Designing a minibinder against a clostridial Se/S carrier-like protein

The target is a putative Se/S carrier protein-like domain-containing protein from Clostridia, and the sequence used here may be one domain of it. The site spans several strands, their neighboring loops and part of a helix, and mixes nonpolar side chains with charged ones.

Target sequence: METMYIVAFNSTHNAIKTEKLLQKDDIKATTLPTPREISASCGISIKFEKEDLERVKNVLSENSIDCKGLFMIEKHEGGKRSASELN

Starting binder, 78 residues: GIRRALRLLRIIRELWPDDPSIQAWVRRNRAKLRAYERGEISERKMEAVVRTVEFFRRWYPPTEGERRRYRARRRAAQ

In silico complex, binder last:
Amino acid sequence: METMYIVAFNSTHNAIKTEKLLQKDDIKATTLPTPREISASCGISIKFEKEDLERVKNVLSENSIDCKGLFMIEKHEGGKRSASELN
Amino acid sequence: GIRRALRLLRIIRELWPDDPSIQAWVRRNRAKLRAYERGEISERKMEAVVRTVEFFRRWYPPTEGERRRYRARRRAAQ
Repeated sequence: METMYIVAFNSTHNAIKTEKLLQKDDIKATTLPTPREISASCGISIKFEKEDLERVKNVLSENSIDCKGLFMIEKHEGGKRSASELN
Repeated sequence: GIRRALRLLRIIRELWPDDPSIQAWVRRNRAKLRAYERGEISERKMEAVVRTVEFFRRWYPPTEGERRRYRARRRAAQ
């Protein structure tokens, strides 16, 4: 079982803004199309490392950036994926 | 490599032609790889893009139905 952590956005603008802010702070971050497990609607998400969760939250709050939420995605045997929202 | 990542980005674009998020993501990452070829970004940044493209391919392989539709579109375009 493999996991990843993402923050999902409704706006490409907010996703790109957040990516730049995270990179400025040397937080490892990369964009992905928003996983279907989170939403049927299209979007851009940012993958980050688990240990950076609080740092990512702080960047969002300090810059008043809206997002859909933060999520953990699990990849199970057989390739099935599931999503859980993080608090 | 960069050549494989560019090929994967083309295949991804064609597998999901109606997904705006995938299309935008492909355009952005392709632009970064092309910027590397022009000497505008570092090798380290180019390698990060390559890893991201390969990560996406591994986590989100096309379903059999998506593969069949992709192949059908390619045959119709010939």

The binder meets the site mainly through its second and third helices. All structures and outcomes here are computed, so each gain or loss in binding is a prediction rather than a measurement. Every variant makes one change to the best design so far, called the incumbent, and is compared with it.

F55V, in the binder's third helix, comes out ahead in the prediction. Phe55 lies against the target's Met4, Leu32 and Lys47, and valine keeps the last two while exchanging Met4 for Thr30. Binder Thr52 and Tyr60 gain packing against target Thr30 and Leu32, respectively, although binder Pro20 and Ser21 lose some contacts with a target loop. The smaller nonpolar side chain may let the helix settle better on the strands. This variant becomes the incumbent.

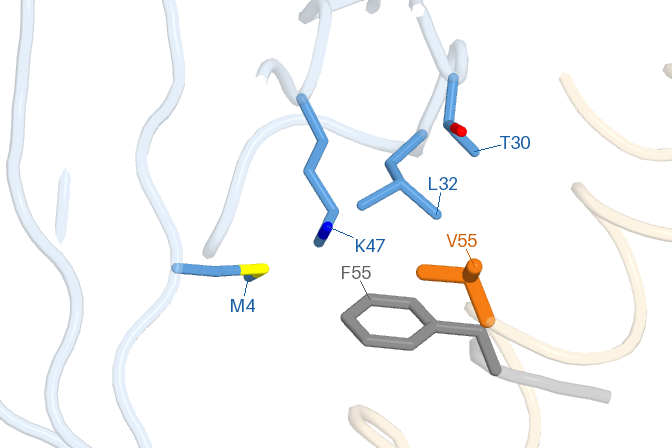
F55V is shown with the old side chain in gray, the new one in orange, and target Met4, Thr30, Leu32 and Lys47 in blue. Throughout, dashed lines are the polar contacts of just the one model drawn; a bond that most other predictions lack is treated as absent in the text.

R44K, in the same helix, scores about level with the incumbent. Arg44 forms a salt bridge with the target's Asp26, whereas lysine, though also positive, finds no lasting partner. That bridge apparently contributes little, as is common for ion pairs exposed to water. Arg44 stays.

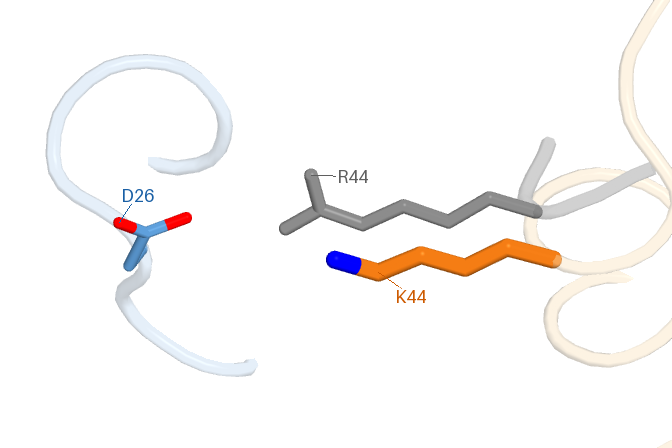
R44K is shown beside target Asp26.

W25Y, in the second helix, gives a far poorer predicted binder. Trp25 rests on the target's Leu32 and Pro33 and donates a hydrogen bond to the backbone of target Thr31. Tyrosine preserves the packing but loses the bond, probably because its hydroxyl cannot take the place of the indole NH. The change is discarded.

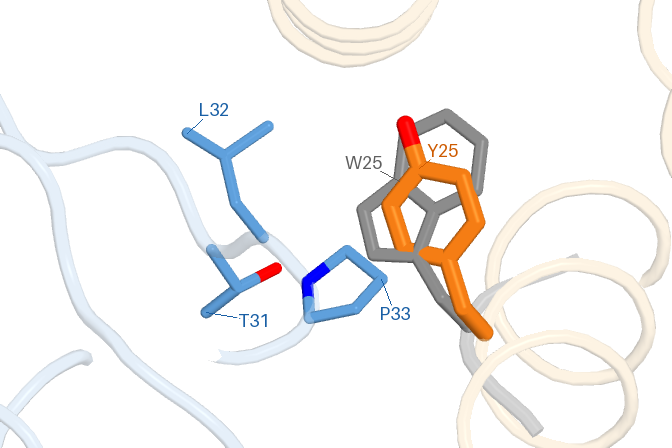
W25Y is shown with target Thr31, Leu32 and Pro33.

With W25L, the design is predicted to bind more weakly. Leucine touches target Thr31, Leu32 and Pro33, but its side chain cannot form a hydrogen bond. Both replacements thus suggest that the bond matters, though the contacts do not settle why leucine costs less than tyrosine. Trp25 is retained.

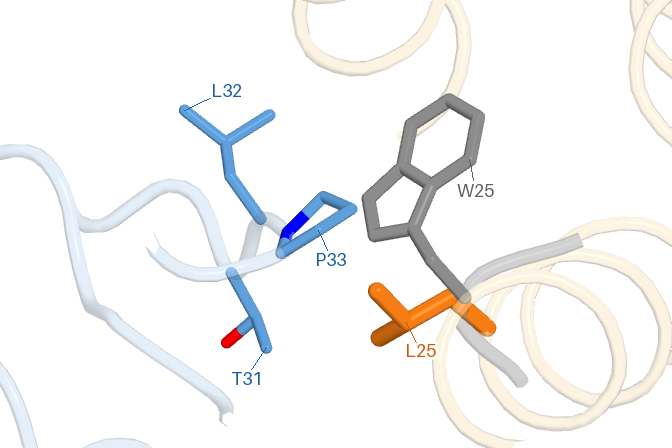
W25L is shown with target Thr31, Leu32 and Pro33.

W59F, at the end of the third helix, scores below the incumbent. Trp59 lies among the target's Glu2, Thr3, Met4, Ile73 and Lys75, and its backbone hydrogen-bonds to target Arg81. Phenylalanine keeps all of this except the contact with Ile73, so a single ring seems to fill the space less well. Binder Pro20 and Ser21 recover their loop contacts, but evidently without making up the loss, and Trp59 stays.

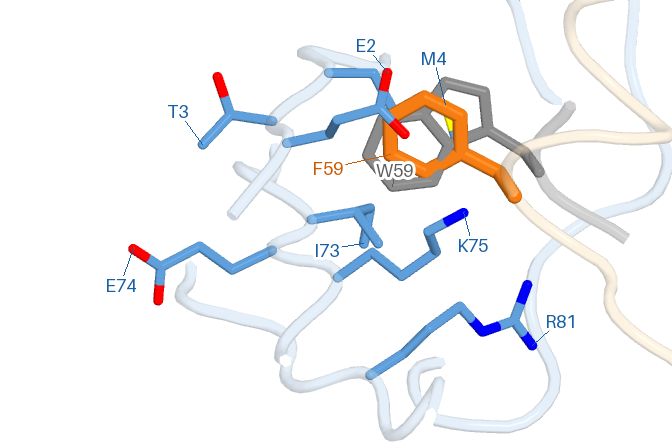
W59F is shown among target Glu2, Thr3, Met4, Ile73, Glu74, Lys75 and Arg81.

A24L, in the second helix, is predicted to bind more tightly. Alanine has no persistent contact with the target, but leucine reaches the target's Ile44, and binder Trp25 now touches that residue too. The gain plausibly comes from this small hydrophobic cluster, which would shield nonpolar surface from water. Leu24 joins Val55 in the incumbent.

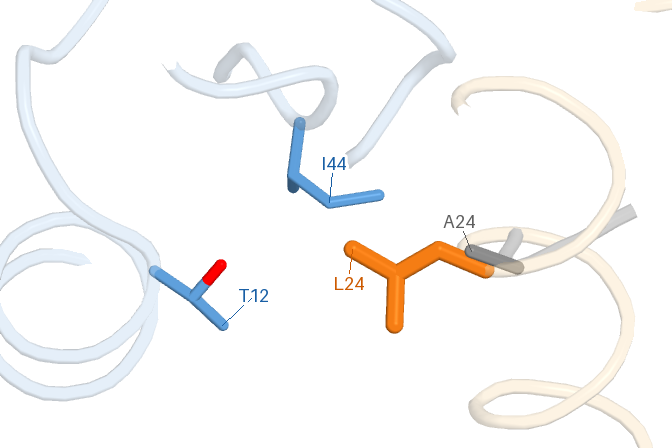
A24L is shown with target Thr12 and Ile44.

D19T, in the loop before the second helix, comes out far behind in the prediction. Asp19 pairs with the target's Arg36, and neutral threonine gives up that salt bridge without replacing it. Binder Trp25 also leaves target Ile44, and binder Arg51 approaches the like-charged target Lys28. Unlike the bridge made by binder Arg44, this one appears to help position the binder. Asp19 is kept.

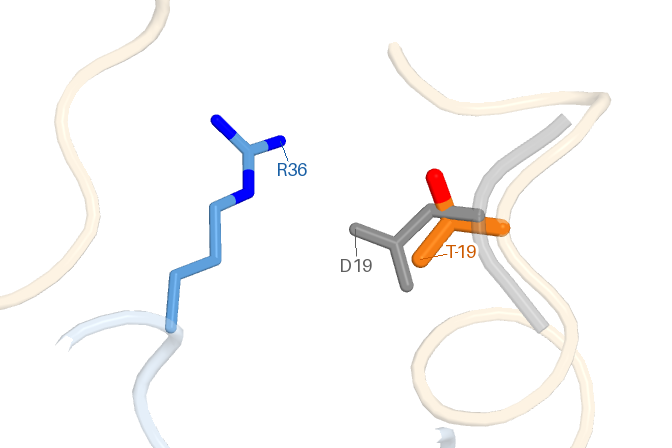
D19T is shown beside target Arg36.

T52L, in the third helix, is less likely to bind, by the model. Threonine touches target Thr30, and leucine reaches target Leu32 as well. Some contacts appear elsewhere, but binder Val55 loses target Leu32, and binder Leu24 and Trp25 both lose target Ile44. Extra bulk here seems to disturb more useful packing than it adds, so the incumbent stands.

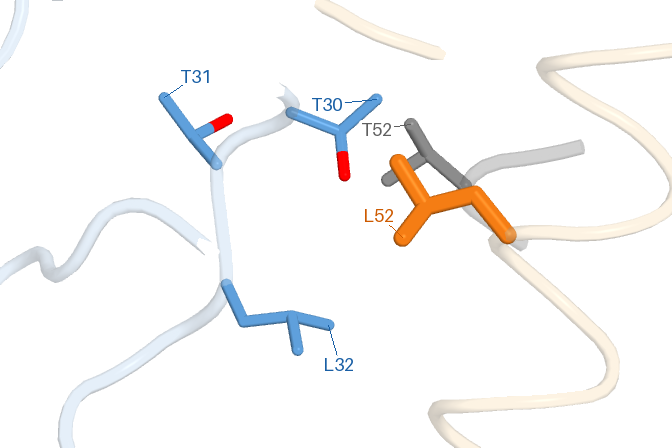
T52L is shown with target Thr30, Thr31 and Leu32.

R58V, near the end of the third helix, leaves predicted binding essentially unchanged. Arginine forms a salt bridge with target Glu2 but also sits near the positive target Lys75. Valine removes both the attraction and the repulsion while keeping the backbone hydrogen bond to Lys75. The two effects may cancel, or both may be small. The change is not carried forward.

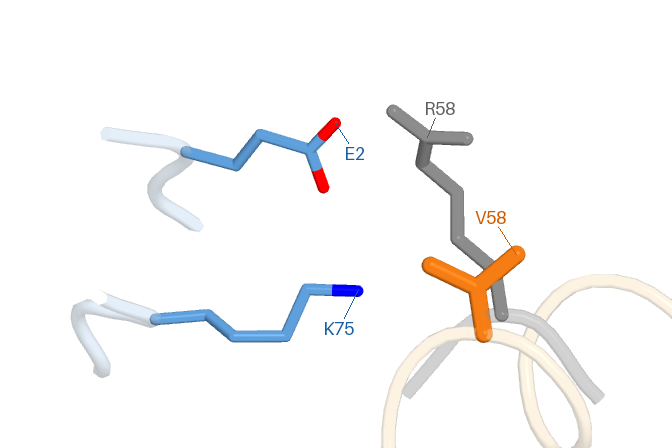
R58V is shown with target Glu2 and Lys75.

S21E, early in the second helix, scores far below the incumbent. Serine and glutamate both lie against target Gly43, but in the variant, binder Trp25 loses its packing on target Thr31 and Ile44. A longer, charged side chain may fit poorly against this loop and unsettle the tryptophan one helical turn away. Ser21 remains.

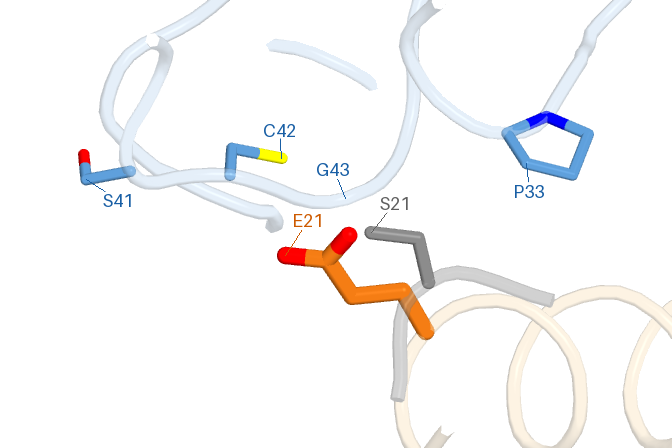
S21E is shown with target Pro33, Ser41, Cys42 and Gly43.

S21L is predicted to bind much more weakly. Leucine adds target Cys42 to the existing Gly43 contact, yet binder Trp25 again loses target Ile44, and binder Arg51 moves near target Lys28. Since leucine is neutral, charge alone cannot explain the sensitivity of this position, and bulk or lost polarity probably contributes. This change is also dropped.

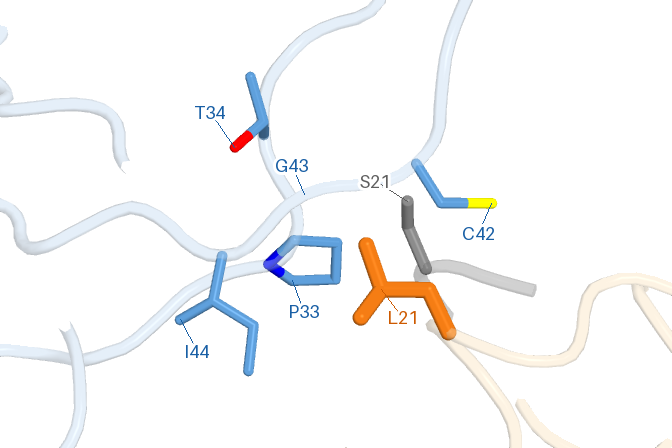
S21L is shown with target Pro33, Thr34, Cys42, Gly43 and Ile44.

Y60D, in the loop after the third helix, makes the design far less likely to bind, by the model. Tyr60 covers target Leu32 and Pro33 and hydrogen-bonds to the Pro33 backbone, while aspartate holds on to nothing. The whole binder shifts, and its Leu24 and Trp25 lose contacts too. This suggests that the tyrosine helps set the binder's orientation, a role that a short, charged side chain cannot fill on a nonpolar surface. Tyr60 is retained.

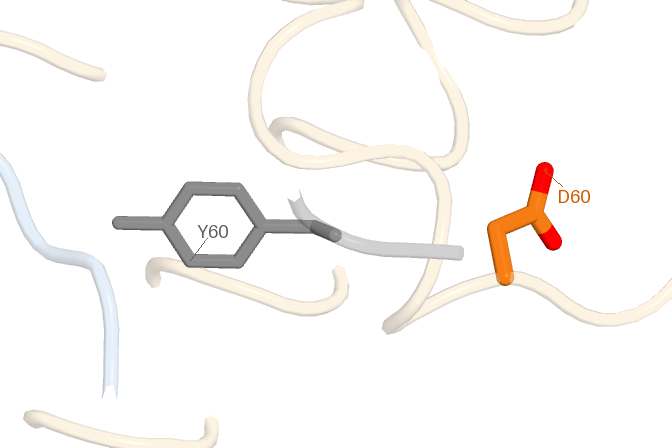
Y60D is shown with the old binder laid onto the new pose and no target residue near enough to draw.

S21N comes out about even in the prediction. Asparagine touches target Gly43 as serine does, binder Trp25 keeps its contacts, and binder Arg28 gains one with target Ile44. Asparagine is only somewhat smaller than leucine, so the position seems to favor neutral polarity as well as compactness. With no clear gain, the incumbent keeps serine.

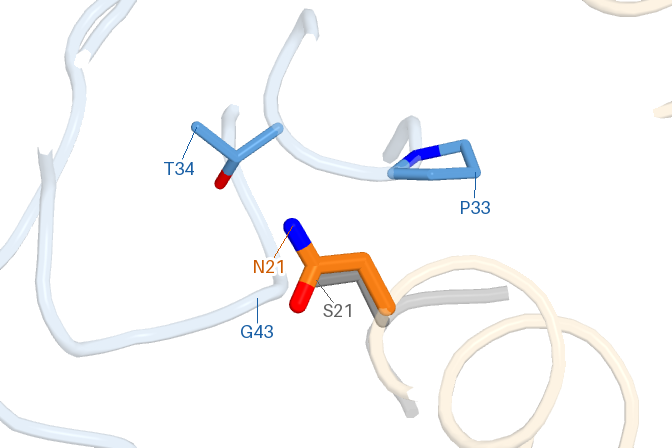
S21N is shown with target Pro33, Thr34 and Gly43.

W59T yields a much poorer predicted binder. In the incumbent, Trp59 spans target Glu2, Thr3, Met4, Ile73, Glu74 and Lys75, whereas threonine keeps only Met4 and the backbone bond to target Arg81. The binder's flanking Arg58 and Tyr60 each lose a contact as well. The order of tryptophan, phenylalanine and threonine suggests that this position rewards a broad contact surface. Trp59 again stays.

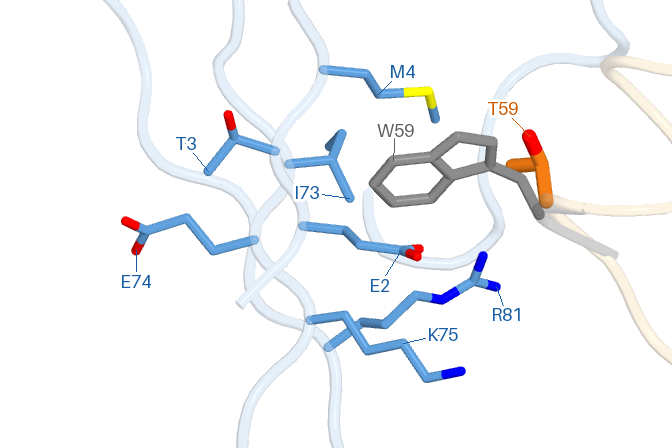
W59T is shown among target Glu2, Thr3, Met4, Ile73, Glu74, Lys75 and Arg81.

V55Q falls far behind in the prediction. Valine fits against target Thr30, Leu32 and Lys47, but glutamine makes no stable contact with any of them. Its flexible, polar side chain is presumably better satisfied in water than against this patch, which accepts both valine and phenylalanine. Val55 is kept.

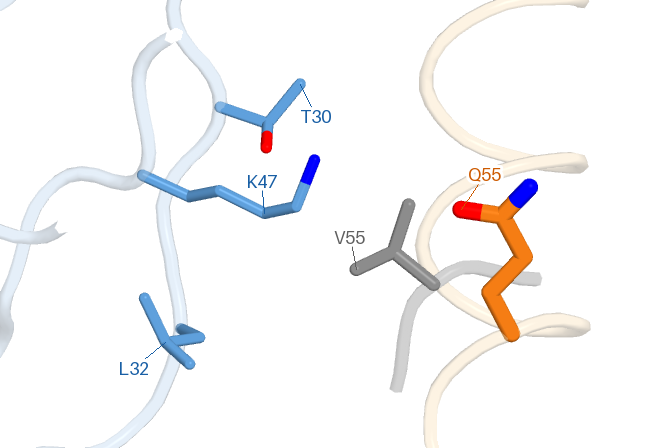
V55Q is shown with target Thr30, Leu32 and Lys47.

T52S scores above the incumbent. Threonine leans on target Thr30, whereas serine, one methyl group smaller, hydrogen-bonds to the backbone of target Thr31. Binder Trp25 gains a further hydrogen bond to Thr31, and binder Arg28 meets target Ile44. Together with the leucine result, this suggests that a small polar residue best suits the close approach of helix to strand. Ser52 is adopted.

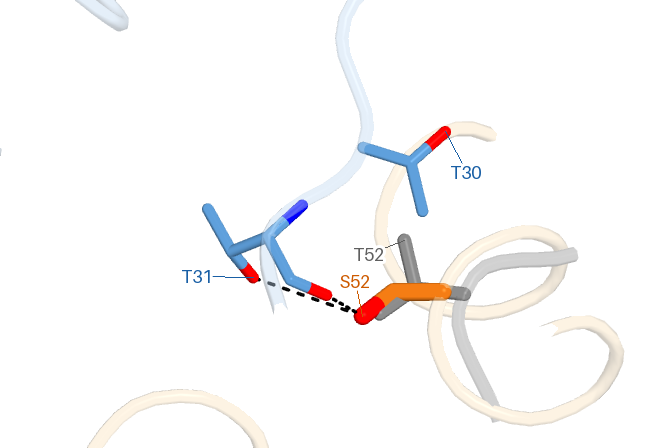
T52S is shown with target Thr30 and Thr31.

The best design overall combines A24L, T52S and F55V. It is a far better predicted binder than the starting design, and its interface is modelled with confidence.

Final binder: GIRRALRLLRIIRELWPDDPSIQLWVRRNRAKLRAYERGEISERKMEAVVRSVEVFRRWYPPTEGERRRYRARRRAAQ

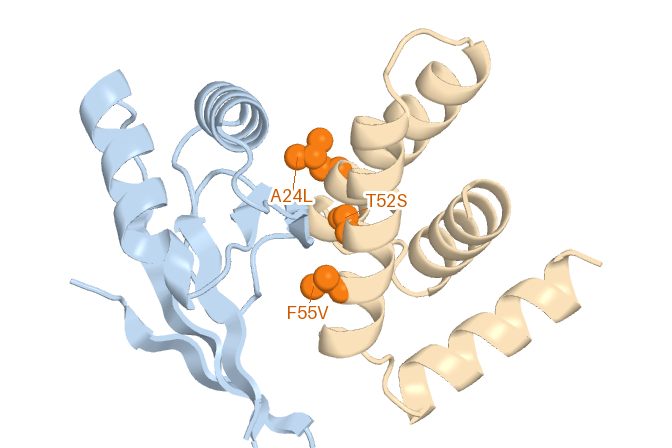
The final complex is shown with the target in pale blue, the binder in pale orange and the side chains that differ from the start as orange spheres.

The predictions favor a binder that covers the target's Thr30 to Pro33 with nonpolar side chains while hydrogen-bonding to its backbone. Binder Trp25 and Tyr60 do both jobs, Ser52 adds a bond from a small side chain, and Val55 supplies compact nonpolar packing. Around this center, the binder does best with a large aromatic residue at position 59, leucine at 24 to reach target Ile44, an acidic residue at 19 to pair with target Arg36, and a compact, neutral, polar residue at 21.

The salt bridges from binder positions 44 and 58 each appear dispensable. The changes to avoid, by the model, are replacing either interface tryptophan, removing the charge at 19, adding bulk at 52, placing glutamate or leucine at 21, and exchanging Val55 or Tyr60 for strongly polar side chains.